# Designing a minibinder for a DUF3213 protein

The target is a DUF3213 domain-containing protein from Sulfolobaceae.

Target sequence: MFRKFYQEGKEIDYEISQPISLDEIWKVLDEIFLNLKDINVVDVYYKEVEIDEKTSYPTVIVDVYNNDGTNPVYLIYVKDLDEYSWKELKEKIVNKYKSDKLNVCDEDEMYVSFCS

Starting binder sequence: RLIIEINRSQEQAMLNFLAEQGVVPRMVMRRGGNSYIIIKLTPELRARIEDLLRKMFEWYRRTFGQ

The two are predicted to dock like this:
Amino acid sequence: MFRKFYQEGKEIDYEISQPISLDEIWKVLDEIFLNLKDINVVDVYYKEVEIDEKTSYPTVIVDVYNNDGTNPVYLIYVKDLDEYSWKELKEKIVNKYKSDKLNVCDEDEMYVSFCS
Amino acid sequence: RLIIEINRSQEQAMLNFLAEQGVVPRMVMRRGGNSYIIIKLTPELRARIEDLLRKMFEWYRRTFGQ
């Protein structure tokens, strides 16, 4: 069971994988990156995603912004990922894919509302 | 990333403000009466984000009378 975030007049599609081990992540990332085309930017980051009140998974998020305005989001649940292993993984992702359109970061979303 | 939620009728004014601040949004998404302006937090923007937000709230209040 997954939580969907929004959104909007555009459908945001995400591919949701069953939880994998950290060693398996490269096959998943390779598949995602092989299929990207005409992108503006790809953000990759780490976040704990809550499935329900007692269940959460460490998650690598691949957030794709295409030049055509579509924004597919991939959620990769990685059962043995933590803050420490994320730091190592981050550097390896940057080194492997080496793209000026790839942004690998730690930051959560900043949200500002003028509609409250 | 920075997400700005604003009333749809105020979207263009906010886009103009952002342009004056040297900020080009990556994407604008719209739902109902609201717009969601999505901005990449580059290192340059992170360095000045607090100043940008302060100016944004002051501009908003001045422009829309809040």
């Amino acid at each position: 069971m997954f939580r969907k975030f929004y959104q909007e007049g555009k459908e945001i599609d995400y591919e949701i994988s069953q939880p994998i081990s950290l060693d398996e992540i490269w096959k998943v990332l390779d598949e995602i990156f092989l299929n990207l085309k005409d992108i503006n930017v790809v953000d990759v980051y780490y976040k704990e995603v809550e499935i329900d009140e007692k269940t959460s998974y460490p998650t690598v998020i691949v957030d794709v912004y295409n030049n055509d305005g579509t924004n597919p989001v991939y959620l990769i649940y990685v059962k043995d990922l933590d803050e420490y292993s994320w730091k190592e993984l981050k550097e390896k992702i940057v080194n492997k894919y080496k793209s000026d359109k790839l942004n690998v970061c730690d930051e959560d979303e900043m949200y500002v509302s003028f509609c409250s | 990333r920075l997400i700005i939620e604003i009333n749809r009728s105020q979207e263009q004014a906010m886009l103009n403000f952002l342009a004056e601040q040297g900020v080009v949004p990556r994407m604008v998404m719209r739902r109902g009466g609201n717009s969601y302006i999505i901005i990449k937090l580059t290192p340059e923007l992170r360095a000045r984000i607090e100043d940008l937000l302060r100016k944004m709230f002051e501009w908003y209040r001045r422009t829309f009378g809040q």

All structures and binding effects described here are computed predictions rather than measurements.

## The strand pairing and its surroundings

Problem 1. Binder E5, on the first strand, hydrogen-bonds to target Y111 and S113. Binder M27 rests against target Y65, G69 and N71, while binder L53 grazes target M110 and V112. What do the mutations E5S, M27Q and L53M do?

Solution. The variant is computed to be neutral, so the starting sequence remains the working design. The binder shifts. Its S5 loses the side-chain hydrogen bonds, Q27 has no lasting contact, and M53 meets target M110. Backbone bonds from position 5 to target V112 and F114 survive, which may explain the tolerance.

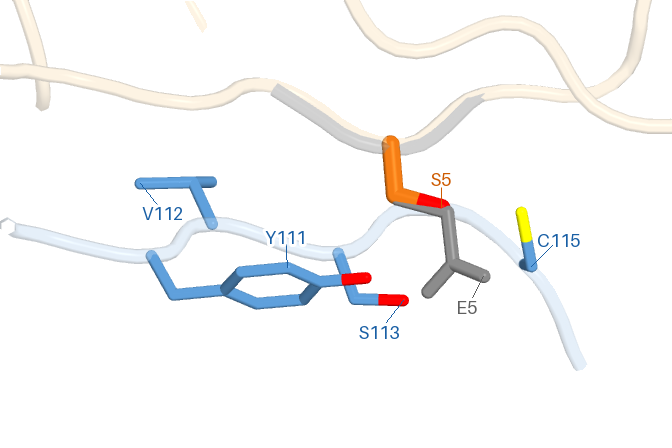
E5S near target Y111, V112, S113 and C115, with the old binder overlaid on the new pose, the old side chain gray, the new one orange and target residues blue. The close-ups each come from a single predicted structure, whose polar contacts are dashed; the text follows the consensus of the predictions, so the two can differ.

Problem 2. Binder M14, in the first helix, lies against target F114. Binder R31 brushes target E8, and binder R46 has no regular partner. How do M14R, R31A and R46K fare?

Solution. They are computed to be unfavorable and are dropped. No reliable binding pose emerges. Placing a charge beside the nonpolar ring of target F114 is a plausible cause, though M14R is not tested alone.

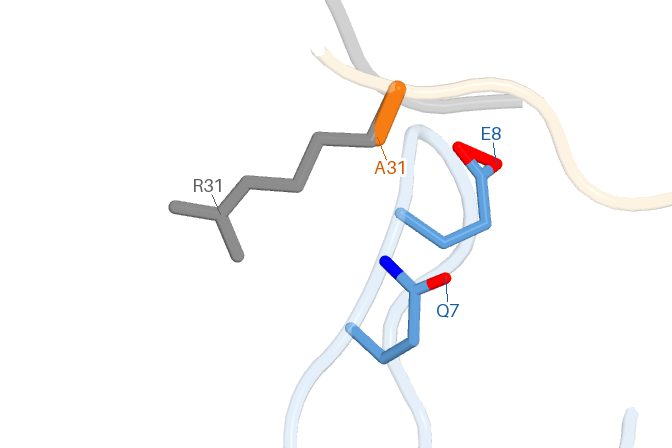
R31A near target Q7 and E8, with the variant overlaid on the earlier pose.

Problem 3. Binder R1 forms salt bridges with target D63 and E109 and hydrogen bonds with target Y45 and Y65. Binder R30, on the second strand, just reaches target G9. What follows from R1K and R30K?

Solution. The computed effect is neutral, and the working design stands. In a shifted pose, binder K1 loses both salt bridges, keeps its bond to target Y45 and adds backbone-mediated bonds to target E107 and D108. Binder K30 has no steady partner. The new bonds may offset the losses.

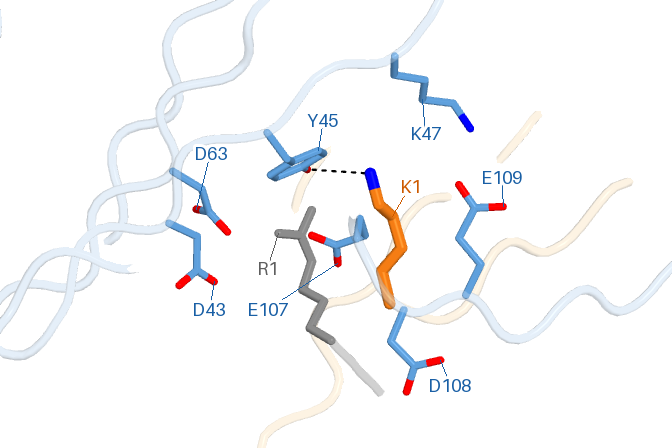
R1K among target Y45, D63, E107, D108 and E109.

Problem 4. Binder Y36, on the third strand, skims target Y111, and binder F57, in the second helix, covers target V112 and F114. What is the effect of Y36F with F57I?

Solution. This pair is computed to be neutral and is not kept. The pose moves, but binder F36 still skims target Y111, and binder I57 retains target F114 while losing V112. Isoleucine apparently supplies enough nonpolar surface here.

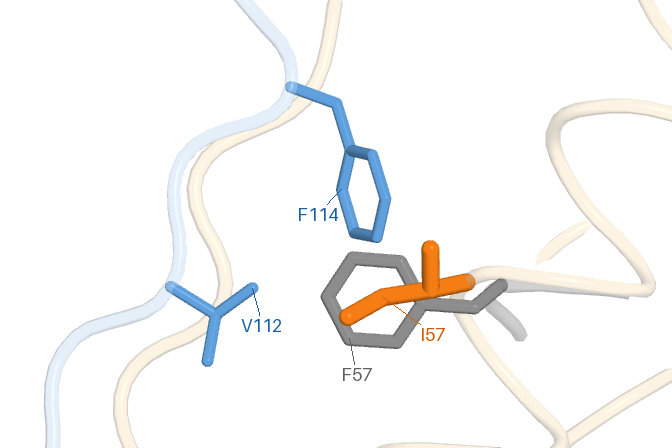
F57I beside target V112 and F114.

Problem 5. Binder R1 pairs with target D63 and E109, binder E5 bonds to target Y111 and S113, and binder R30 grazes target G9. What happens with R1F, E5M and R30T?

Solution. The combination is computed to be unfavorable and is set aside. The binder cannot be placed with confidence. Phenylalanine may be awkwardly bulky in the polar surroundings of position 1, but the three effects cannot be separated.

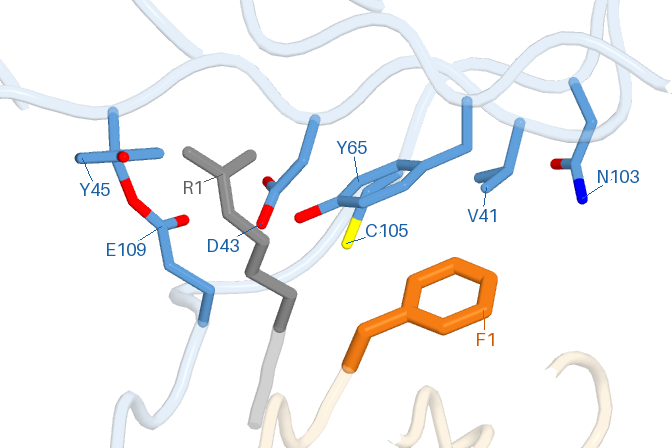
R1F near target D43, Y45, Y65 and E109.

Problem 6. Binder L2 leans on target M110, while binder R46, in the second helix, makes no lasting contact. How does the design respond to L2T and R46N?

Solution. The change is computed to be unfavorable, leaving the working design in place. The pose is uncertain. Threonine, shorter and more polar than leucine, probably covers the target methionine less well.

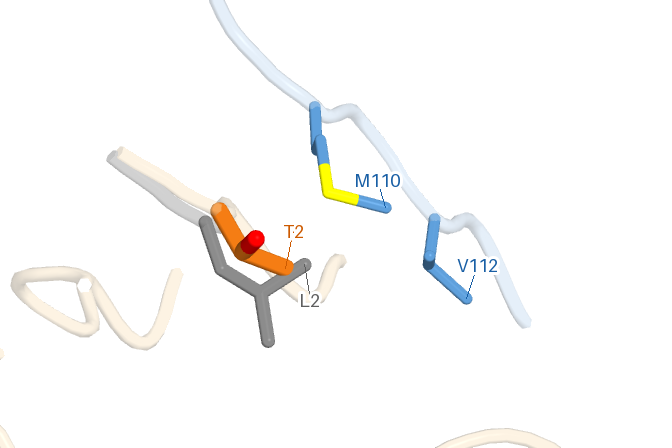
L2T beside target M110 and V112, with the variant superimposed on the earlier pose.

Problem 7. Binder R1 bridges target D63 and E109, binder M27 contacts target Y65, G69 and N71, and binder Y60 meets target F114. What comes of R1F, M27Y and Y60I?

Solution. These mutations are computed to be unfavorable and are discarded. No dependable pose is found. R1F now appears in two unfavorable variants, which casts suspicion on it, although removing an aromatic neighbor of target F114 could also matter.

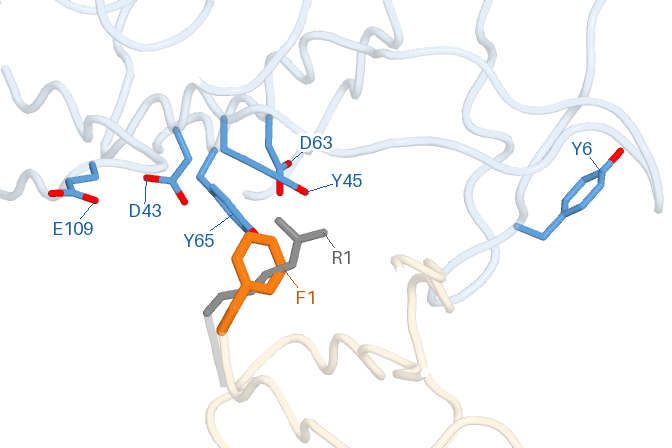
R1F among target Y45, D63, Y65 and E109.

Problem 8. Besides its salt bridges, binder R1 makes a backbone bond with target M110. Binder R30 has only a glancing contact with target G9. What do R1P and R30F bring?

Solution. The pair is computed to be strongly favorable and becomes the working design. Binder P1 keeps the backbone bond and nestles against target Y45 and E109. In the shifted pose, binder F30 lies along target F2, R3 and K4, with backbone bonds to target F2 and E50. Binder E11 and R26 gain salt bridges to target K4 and D63, respectively, and binder P25 reaches target Y6. Compact proline may leave target D63 free for binder R26, but neither mutation can be credited alone.

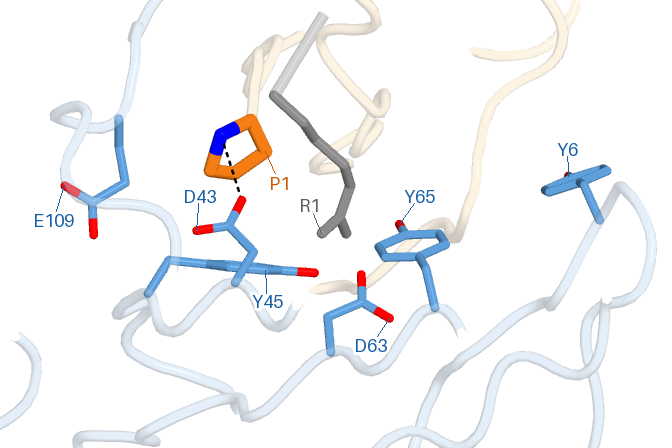
R1P near target Y45, D63, Y65 and E109.

## The binder's sheet and the target's N-terminal segment

Problem 9. Binder F17 and E50 sit in the first and second helices, and neither touches the target consistently. What is the result of F17W with E50D?

Solution. The variant is computed to be unfavorable and is not adopted. Neither new residue engages the target, yet the pose shifts, separating binder E11 and V28 from target K4 and binder P25 from target Y6. Direct contacts do not explain the shift.

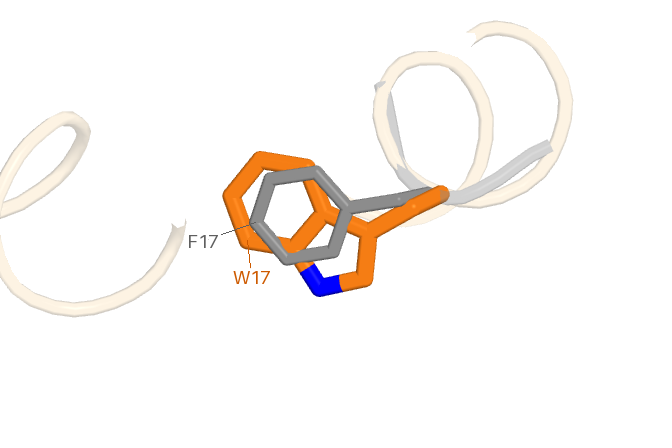
F17W, with the old binder overlaid on the new pose and no target residue close enough to draw.

Problem 10. Binder F30 lies along target F2, R3 and K4, and binder K40, in a loop, touches target Y65. How do F30Y and K40L compare with the working design?

Solution. They are computed to be strongly unfavorable and are dropped. Binder Y30 has no stable contact, and binder L40 meets target V41. As the binder moves, its P1, E11 and P25 lose target Y45, K4 and Y6, respectively. This wider rearrangement may be the cost, and either mutation could drive it.

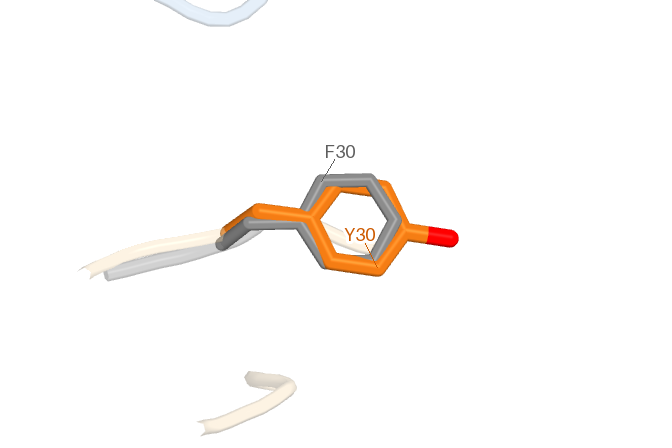
F30Y, with the old binder superimposed on the new pose and no target residue within drawing range.

Problem 11. Binder P25 and V28 both touch target Y6, and V28 also shares a backbone bond with target K4. Binder K40 contacts target Y65. What happens with P25M, V28D and K40L?

Solution. The set is computed to be strongly unfavorable, so the working design stays. No trustworthy pose results. Aspartate generally suits strands poorly and might disturb the binder's sheet, but K40L, shared with the previous variant, is also a suspect.

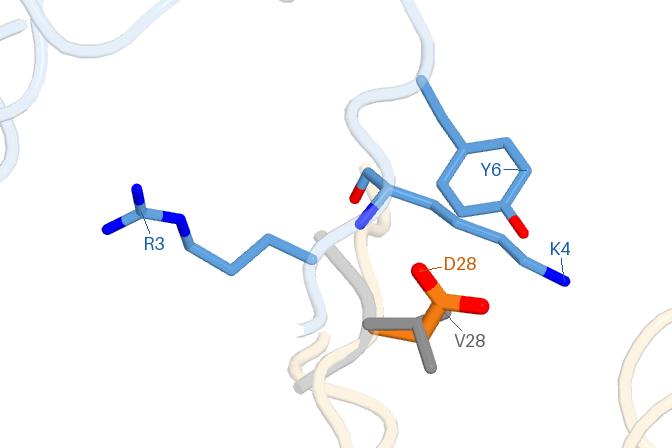
V28D near target R3, K4 and Y6, with the variant placed on the earlier pose.

Problem 12. Binder P1 sits against target Y45 and E109. Binder I3 touches target Y111 and pairs with the backbone of target M110 and V112, while binder L53 contacts target V112. What do P1L, I3M and L53W do?

Solution. Computed to be strongly unfavorable, the variant is discarded. Its binding geometry is unresolved. Tryptophan may crowd the space beside target V112, and the other mutations may loosen the paired strand.

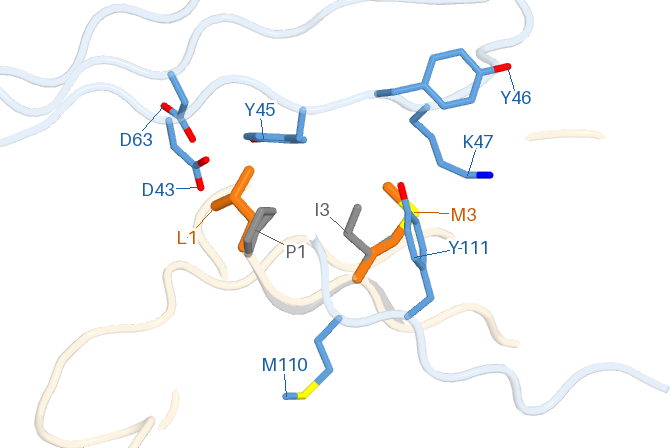
I3M and P1L near target Y45, K47, M110 and Y111, with the variant overlaid on the earlier pose.

Problem 13. The side chain of binder I3 meets target Y111, whereas binder R8, in the first helix, has no steady partner. How do I3L and R8P fare?

Solution. The pair is computed to be unfavorable and is not retained. Binder L3 preserves the strand pairing and adds target K47, while binder I6 and L41 gain target F114 and M110, respectively. However, binder E11 and V28 lose their bonds to target K4, and binder P25 leaves target Y6. Proline may alter the helix, or leucine may suit the strand less well than isoleucine.

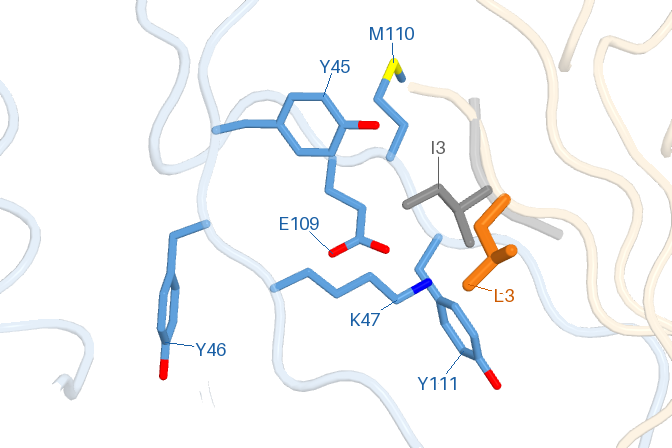
I3L among target Y45, K47, M110 and Y111.

Problem 14. Binder N7, on the first strand, grazes target C115. Binder F17 has no lasting contact, and binder F30 engages target F2, R3, K4 and E50. What follows from N7K, F17W and F30R?

Solution. Together they are computed to be strongly favorable, and all three enter the working design. Binder K7 settles against target C115, while binder W17 and R30 make no steady contact. The pose shifts, giving up bonds to target K4, but binder I3 gains target Y45 and K47, and binder E5 also reaches K47. Closer seating of the first strand probably outweighs the losses, so the contacts of binder F30 appear replaceable. No single mutation can claim the gain.

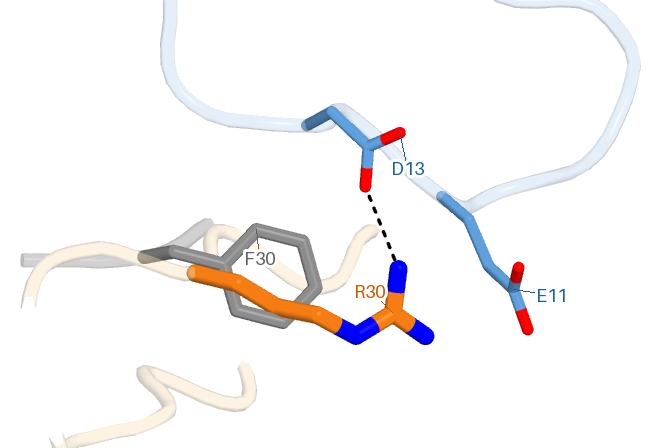
F30R near target E11 and D13, with the old binder overlaid on the new pose.

## The target face around Y45, K47 and V49

Problem 15. Binder E5 now forms a salt bridge with target K47 and a hydrogen bond with target S113. Binder F57 covers target V112 and F114. What is the effect of E5K with F57N?

Solution. The effect is computed to be strongly unfavorable, and neither mutation is kept. The pose is too uncertain to interpret. Lysine would probably repel target K47, and asparagine lacks the nonpolar surface that phenylalanine and isoleucine offer target F114.

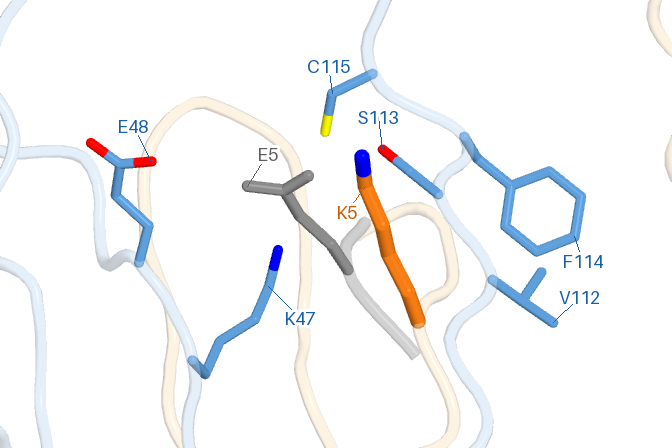
E5K near target K47, S113 and C115, with the variant superimposed on the earlier pose.

Problem 16. Binder R26 makes a salt bridge with target D63 and contacts target Q7, Y65 and N71. Binder R31 touches target V49, while binder Y36 lies across target K47 and V49 and hydrogen-bonds to the backbone of target E50. What comes of R26H, R31W and Y36W?

Solution. The variant is computed to be strongly unfavorable and is set aside. Binder W31 adds target Y14 and E50, and binder W36 adds target I61 but loses the tyrosine's hydrogen bond. Binder H26 has only a hydrogen bond to target D63. Extra aromatic contact seemingly cannot replace the lost polar interactions.

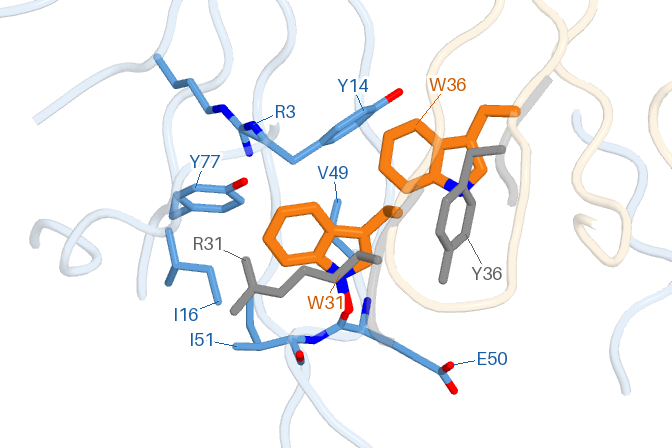
R31W and Y36W near target Y14, I16, V49 and E50.

Problem 17. Binder E5 and R46 form salt bridges with target K47 and E107, respectively, and binder Y60 rests on target F114. How does the design respond to E5R, R46F and Y60V?

Solution. These changes are computed to be strongly unfavorable, and the working design holds. No convincing pose appears. Neither salt bridge is possible with the new side chains, and valine offers target F114 less surface. As with E5K, a positive charge facing target K47 is a likely contributor.

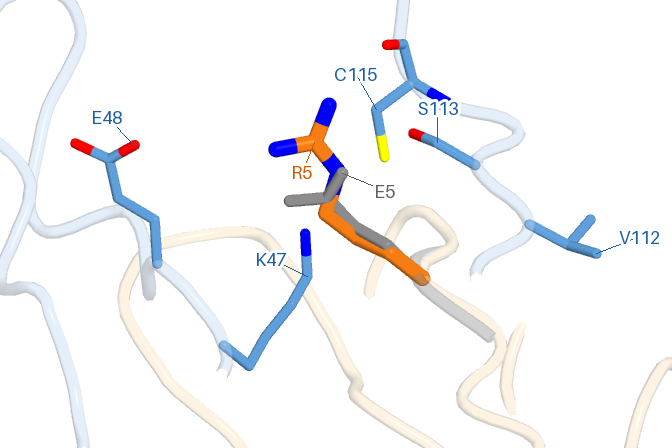
E5R near target K47, E48 and S113, with the variant placed on the earlier pose.

Problem 18. Binder P1 contacts target Y45 and E109, and binder Y36 engages target K47, V49 and the E50 backbone. What do P1R and Y36F do?

Solution. The pair is computed to be strongly unfavorable and is dropped. Binder R1 still meets target Y45 and E109, but binder F36, lacking a hydroxyl, trades its partners for target Y111. Binder I3 and E5 lose their packing against target K47, and I3 also leaves target Y45. Y36F was tolerated before the tyrosine bonded to target E50, suggesting that the hydroxyl's value depends on the pose, although P1R may share responsibility.

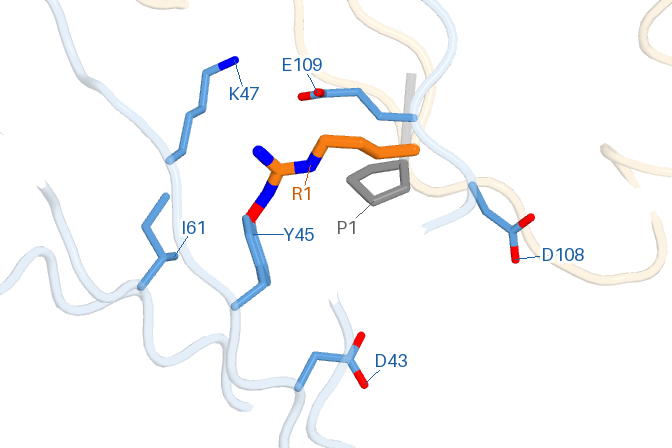
P1R among target Y45, K47, D108 and E109.

Problem 19. Binder L2 leans on target M110, and binder I3 fits against target Y45, K47 and Y111. What happens with L2V and I3T?

Solution. The variant is computed to be strongly unfavorable and is not carried forward. It cannot be positioned reliably. Both replacements suit strands, so the likelier cost is reduced nonpolar surface against the target.

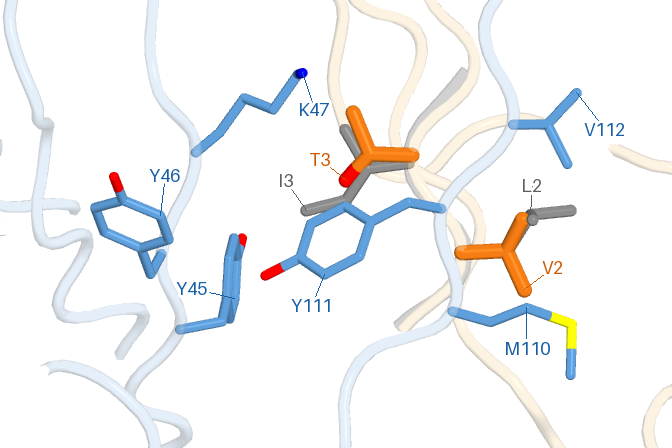
I3T and L2V near target Y45, K47, M110 and Y111, with the variant overlaid on the earlier pose.

## The whole interface

The best design overall comes from variant 14 and carries R1P, N7K and F17W, with binder position 30 back at its original arginine. It is computed to be strongly favorable relative to the start, and its interface is predicted with confidence.

Final binder sequence: PLIIEIKRSQEQAMLNWLAEQGVVPRMVMRRGGNSYIIIKLTPELRARIEDLLRKMFEWYRRTFGQ

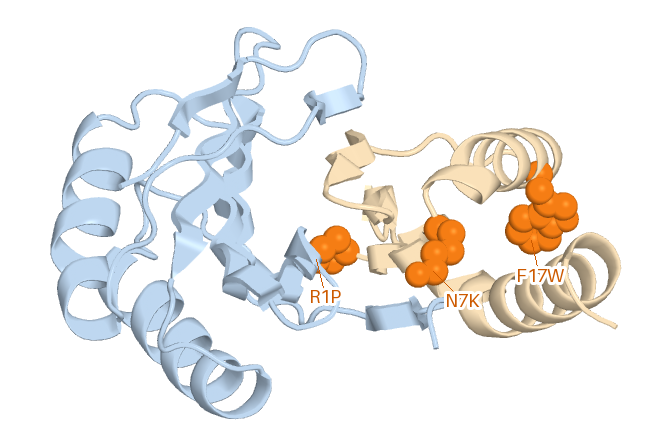
The final complex, with the target pale blue, the binder pale orange and side chains that differ from the start as orange spheres.

The predictions favor a binder strand whose positions 1, 3 and 5 pair with the backbone of target M110, V112 and F114. Along it, they favor compact proline at 1, leucine at 2, isoleucine at 3 and glutamate at 5 facing target K47, with lysine at 7 reaching target C115. They also favor nonpolar or aromatic cover for target F114, supplied by binder I4, I6, M14, M56, F57 and Y60.

Specific polar partners complete the modelled fit: binder R26 with target D63 and Y65, binder Y36 with the backbone of target E50, and binder R46 with target E107.

Because every variant combines mutations, preferences at single positions remain inferences. With that caution, the predictions argue against positive charge at binder positions 5 and 14, small polar residues at 2, 3 and 57, large hydrophobic residues at 1, and trading the polar interactions of 26 and 36 for aromatic bulk.